# Designing a minibinder against 3-demethylubiquinone-9 3-methyltransferase

A lone tyrosine sits among methionines on the strands that form this site, with flexible-looking loops and acidic side chains nearby. The target is 3-demethylubiquinone-9 3-methyltransferase from Tissierellia, possibly just one domain of it, and the binder is a helical protein of 65 residues. All structures and binding effects here are predicted by computation; none is measured.

Target sequence: MTQMLEVFVEFDGNAKDAFAFYREVFDTDAPQLMRVKDAPAEGTAGMDPEAVMYGSVAIGKTHLMGSDNFTGDYAAPRGMYLSWGSTDADEVDAVWQAFIEAGSTVEMDLGETFWSKKYGILRDPYGIGWMLSLYSPEDAQ

Starting binder: SEELIKKAIPVLIMGYFKVVEKAKNSDDEKKRKQAKRYLPLIRGLLYMIMSEEEADKIIEELENR

In silico complex, binder last:
Amino acid sequence: MTQMLEVFVEFDGNAKDAFAFYREVFDTDAPQLMRVKDAPAEGTAGMDPEAVMYGSVAIGKTHLMGSDNFTGDYAAPRGMYLSWGSTDADEVDAVWQAFIEAGSTVEMDLGETFWSKKYGILRDPYGIGWMLSLYSPEDAQ
Amino acid sequence: SEELIKKAIPVLIMGYFKVVEKAKNSDDEKKRKQAKRYLPLIRGLLYMIMSEEEADKIIEELENR
């Protein structure tokens, strides 16, 4: 491997829950989390022990990395979306439904477009925008 | 694990510098105190993967920037 692009995002104190959600929705291996309580106790007074200093989950071939914001200046990502897809239409439906049940805001209903038989856009409760797609067999190659 | 600690340290250092920069541009004493909270966390993680002498030198360099 000579190059790799990865994604890092901040969360608003809820990174632990976000990673658990992504693990469940995408059926991933357990996320790797370094939380405040995993650091030596010196200097951690007054911090939420469950706050995430670094987290990572592998979704397909890509790692989604993140941390909680510790500076009090959290802002949700804007003008950026994570694009996920599968060649399995039932998986796309299940993932979409899981995002809906978690309380996501729909930006484009899951439906047919000229480029995909199933395509939808939403923003999840953790602040991340997603494009969710059914891929063609050629996309899987 | 040591690999996870090595990934967390740069994130904390970046957070430290973000808060230090904002503290320079603000009268908010709370933000200055928040910056100092990052250093013990960074030091603690460094102690887990290197000698205390090496770790303390890194912390001193962070404090001097």

That tyrosine is the target's Tyr54. The binder's first helix runs across it and the neighboring strands, while the second meets the stretch from the target's Ala39 to Met47. Every edit is made in the binder, on the best design so far.

## Candidate 1

Leucine 4 to alanine, in the first helix, is predicted to diminish binding. Leu4 rests against the target's Gln32, Met34 and Tyr54, and with alanine the binder cannot be placed reliably. A methyl group is probably too short to cover that patch.

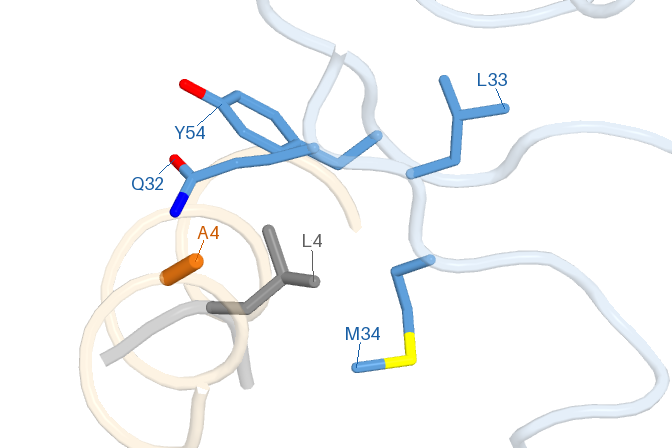
Leucine 4 to alanine, overlaid on the earlier pose near the target's Gln32, Met34 and Tyr54, with the old side chain gray, the new one orange and target residues blue. In every panel, a dashed line is a polar contact in that particular model; the text counts only contacts that most of the models share.

## Candidate 2

The calculation disfavors leucine 41 to valine, in the second helix. Leu41 lies against the target's Met47 and Met53, whereas the valine variant has no trustworthy pose. Valine is hydrophobic too, so the likely problem is its shorter reach.

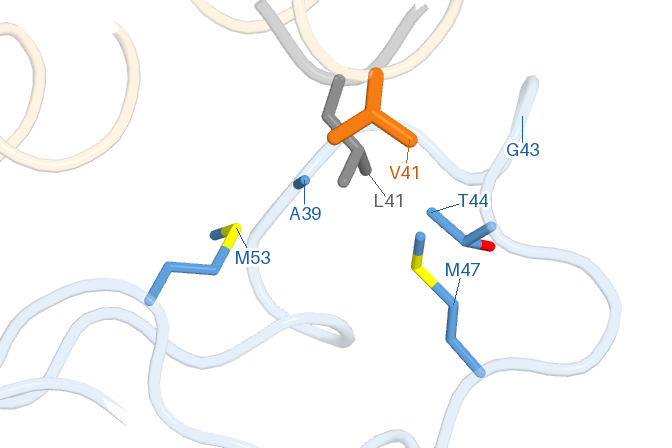
Leucine 41 to valine, overlaid on the earlier pose beside the target's Met47 and Met53.

## Candidate 3

With tyrosine 38 to leucine, the modelled interaction gets weaker. Tyr38, on the second helix, meets the target's Phe70, and its replacement leaves the pose uncertain. One aromatic ring may suit the other better than leucine does.

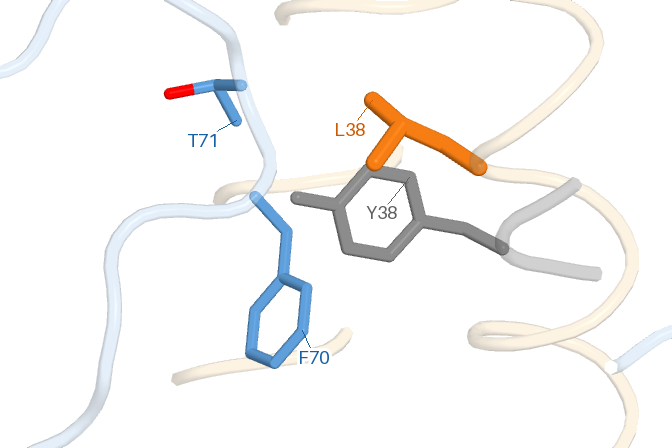
Tyrosine 38 to leucine, with the target's Phe70 and Thr71.

## Candidate 4

Glycine 15 to leucine, in the first helix, is predicted to boost binding greatly. Glycine only grazes the target's Thr71, but leucine reaches Met53 and Phe70. It plausibly fills a hydrophobic gap while steadying the helix. The binder's Lys22 also gains a hydrogen bond to the target's Thr71 backbone, though binder residues Leu4 and Lys7 leave Tyr54. This becomes the best design so far.

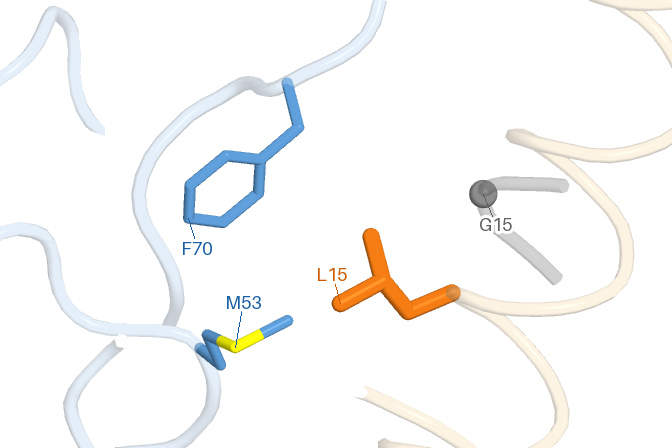
Glycine 15 to leucine, with the target's Met53 and Phe70.

## Candidate 5

Isoleucine 5 to arginine, alanine 8 to serine, valine 11 to tyrosine and leucine 45 to alanine are together computed to be unfavorable. The binder's Arg5 finds no lasting partner, and its Tyr11 merely keeps valine's neighbors, the target's Phe8, Tyr54 and Met65. Ser8 gives up the target's Met34, and the binder's Ala45 loses both Met34 and Ala39. Thinner hydrophobic cover could explain the result, but no edit is isolated.

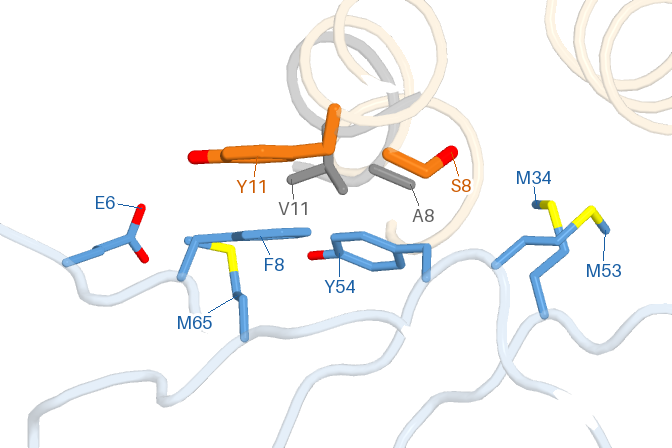
Valine 11 to tyrosine and alanine 8 to serine, with the target's Phe8, Met34, Tyr54 and Met65.

## Candidate 6

The modelled interaction gets much weaker with leucine 4 to glutamine, alanine 8 to tryptophan, valine 19 to glutamine and tyrosine 38 to isoleucine. No dependable pose emerges. Tryptophan may crowd the space where the binder's Ala8 meets the target's Met34 and Tyr54. However, the binder also loses Leu4, now against the target's His63, and the ring that meets Met47 and Phe70.

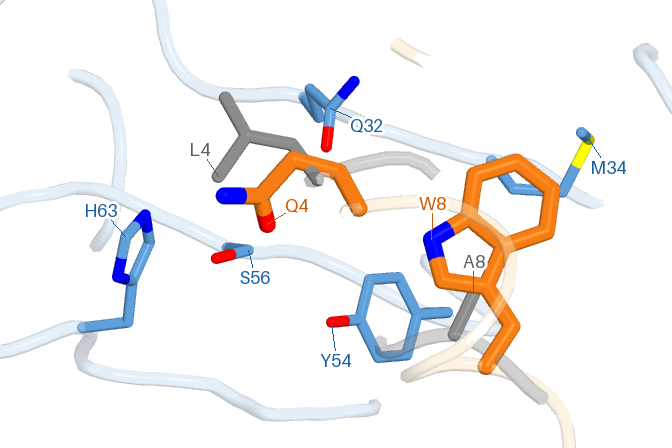
Leucine 4 to glutamine and alanine 8 to tryptophan, with the target's Met34, Tyr54 and His63.

## Candidate 7

Lysine 6 to arginine, lysine 7 to arginine, glutamate 29 to proline and leucine 41 to isoleucine are jointly favored by the calculation. The binder's Arg6 forms a new salt bridge with the target's Glu6. Arg7 keeps lysine's bridge to that glutamate, adds a hydrogen bond to the target's His63, and spreads onto Tyr54 and Met65. Its flat, charged tip seems well suited to this mixed surface.

In the binder's second helix, Ile41 retains leucine's contacts and adds the target's Met47, while Pro29 makes no persistent contact. The credit cannot be divided, and all four edits carry forward.

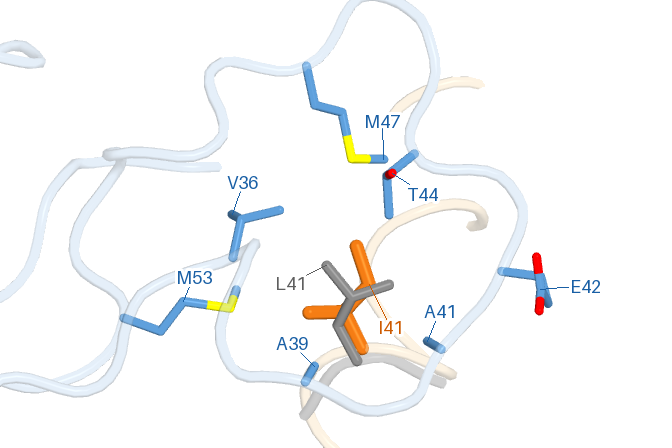
Leucine 41 to isoleucine, with the target's Val36, Ala39, Thr44, Met47 and Met53.

## Candidate 8

Arginine 37 to methionine, in the second helix, is strongly disfavored by the calculation. Methionine still touches the target's Met47 but cannot make arginine's hydrogen bonds to the target backbone at Gly43 and Ala45. The pose shifts, and the binder's Arg7 loses His63. Those backbone bonds probably hold the binder in register.

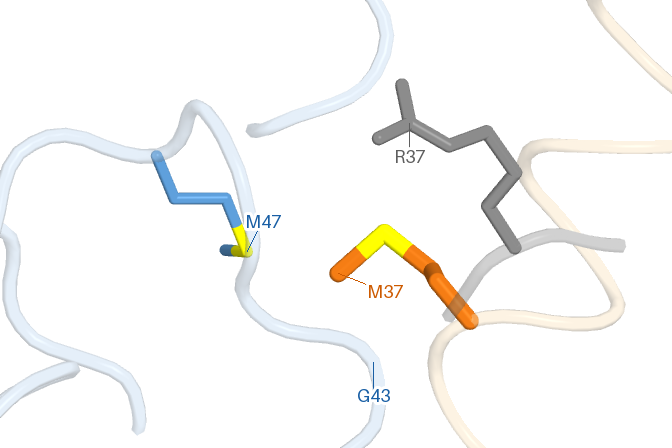
Arginine 37 to methionine, with the earlier binder overlaid on the new pose near the target's Gly43 and Met47.

## Candidate 9

Leucine 12 to glutamine is predicted to diminish binding sharply. Leu12, on the first helix, nestles against the target's Met34 and Met53, and with glutamine the placement becomes unreliable. A polar amide would likely give up water here without finding good hydrogen-bond partners.

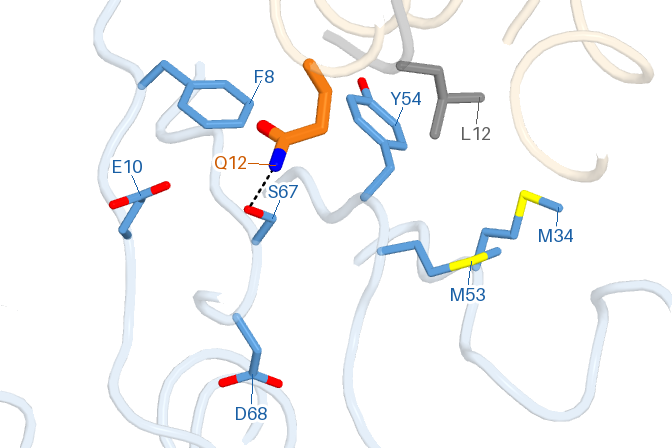
Leucine 12 to glutamine, with the target's Met34, Met53 and Tyr54.

## Candidate 10

Arginine 7 to asparagine, alanine 8 to valine, tyrosine 38 to isoleucine and isoleucine 49 to methionine are computed to be highly unfavorable as a set. The binder's Val8 and Ile38 keep their predecessors' partners, and Met49 settles against the target's Met34. Asn7, short and neutral, still touches Tyr54 and Met65 but loses the target's Glu6 and His63. That loss is a plausible cause, though untested alone.

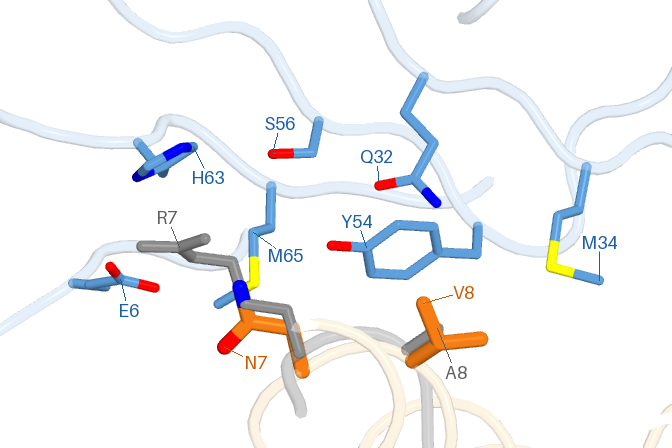
Arginine 7 to asparagine and alanine 8 to valine, with the target's Glu6, Tyr54, His63 and Met65.

## Candidate 11

Combining leucine 4 to lysine, arginine 7 to lysine, methionine 14 to lysine and methionine 48 to histidine makes the modelled interaction far weaker. Charges replace the hydrophobic side chains at the target's Tyr54 and Phe8, the arginine bonded to His63 goes, and histidine replaces a methionine that brushes Pro40. Without a credible pose, the cause stays unresolved.

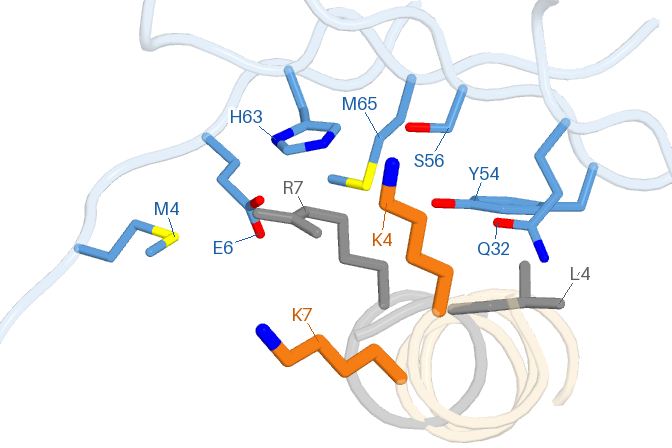
Arginine 7 to lysine and leucine 4 to lysine, with the target's Glu6, Gln32, Tyr54 and His63.

## Candidate 12

Alanine 8 to leucine is computed to be unfavorable. The larger side chain keeps the target's Tyr54 and adds Met34, but the binder's Leu12, a helical turn away, loses Met34 and Met53. The extra bulk appears to displace a more useful neighbor.

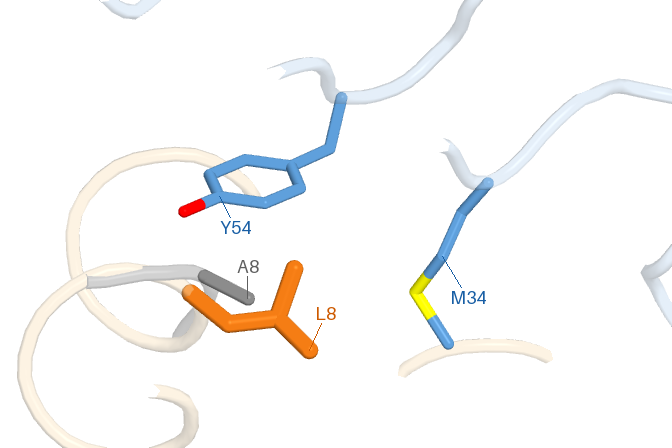
Alanine 8 to leucine, with the target's Met34 and Tyr54.

## Candidate 13

Leucine 12 to phenylalanine, methionine 14 to isoleucine, arginine 37 to asparagine and tyrosine 38 to leucine together are predicted to diminish binding. The binder's Phe12 adds the target's Tyr54, and Leu38 keeps Met47 and Phe70. But Ile14 leaves the target's Phe8, and Asn37 loses the backbone hydrogen bonds. The latter echoes candidate 8, although any of the edits could contribute.

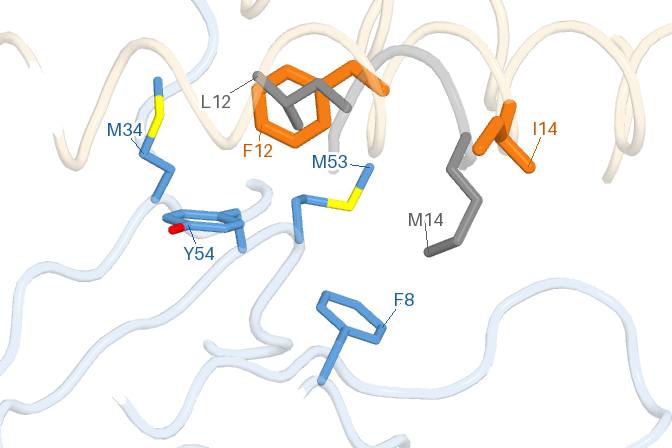
Leucine 12 to phenylalanine and methionine 14 to isoleucine, with the target's Phe8, Met34, Met53 and Tyr54.

## Candidate 14

The modelled interaction gets stronger with methionine 14 to arginine, in the first helix. Arginine preserves methionine's contact with the target's Phe8 and adds a salt bridge to Glu10. A long aliphatic stem with a positive tip seems to serve both neighbors. The binder's Leu12 also gains Tyr54, and this is now the best design so far.

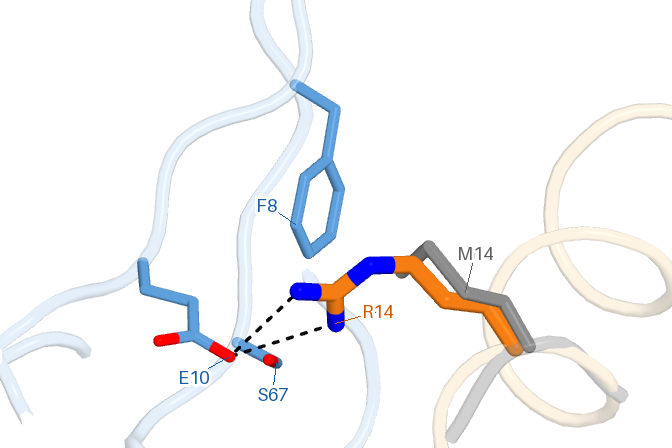
Methionine 14 to arginine, with the target's Phe8 and Glu10.

## Candidate 15

The calculation heavily disfavors valine 19 to serine, in the first helix. Both residues only skim the target's Thr71, so local contacts do not explain the drop. Farther away, the binder's Arg7 loses its hydrogen bond to the target's His63. Valine may help support the binder's own shape.

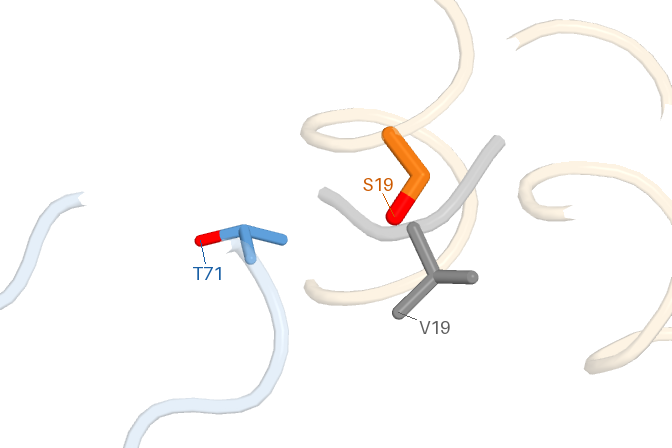
Valine 19 to serine, with the target's Thr71.

## Candidate 16

Arginine 14 to leucine is predicted to diminish binding. Leucine still touches the target's Phe8 but cannot pair with Glu10. As with methionine, hydrophobic contact alone seems to offer less than arginine does.

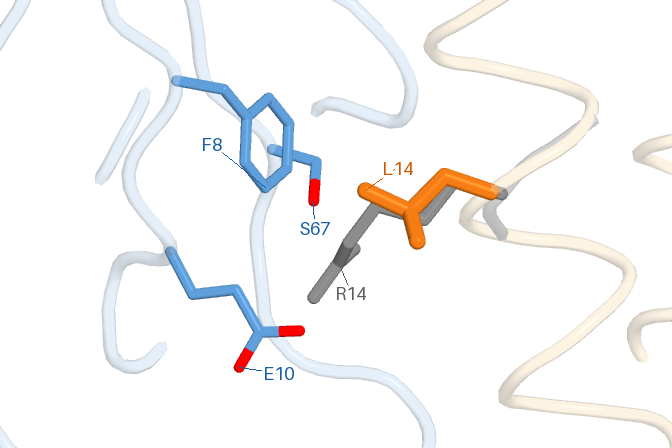
Arginine 14 to leucine, with the target's Phe8 and Glu10.

## What the target wants

The best design overall is candidate 14, with a confidently modelled interface and much stronger predicted binding than the start. It carries Arg6, Arg7, Arg14, Leu15, Pro29 and Ile41.

Final binder: SEELIRRAIPVLIRLYFKVVEKAKNSDDPKKRKQAKRYLPIIRGLLYMIMSEEEADKIIEELENR

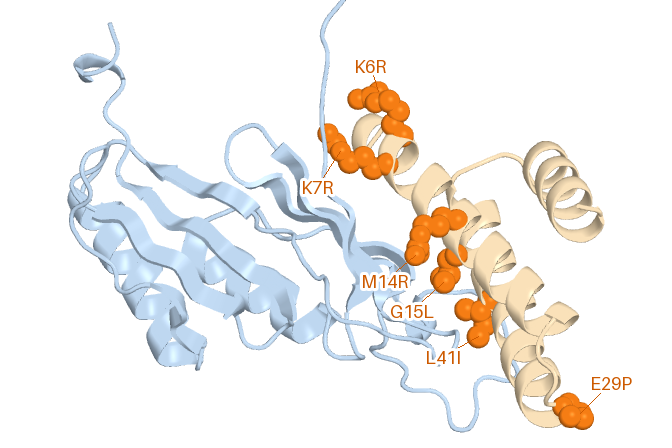
The final complex, with the target pale blue, the binder pale orange and side chains that differ from the start as orange spheres.

The predictions favor a hydrophobic center. Binder Leu12, Leu15, Ile41 and Leu45 gather around the target's Met53, with Leu15 bringing the largest computed gain. Binder Leu4 and a small Ala8 cover the target's Tyr54, while Tyr38 supplies a ring beside Phe70.

Around that center, they favor long, positive side chains: binder Arg7 at the target's Glu6 and His63, Arg14 at Phe8 and Glu10, and Arg37 at the backbone of Gly43 and Ala45. The case for Arg7 rests on combined edits, as does that for isoleucine over leucine at binder position 41.

In the binder, the predictions argue against shortening positions 4 or 41, enlarging 8, putting a polar residue at 12, or making 14 or 37 purely hydrophobic. They also favor keeping Val19, however little of the target it touches.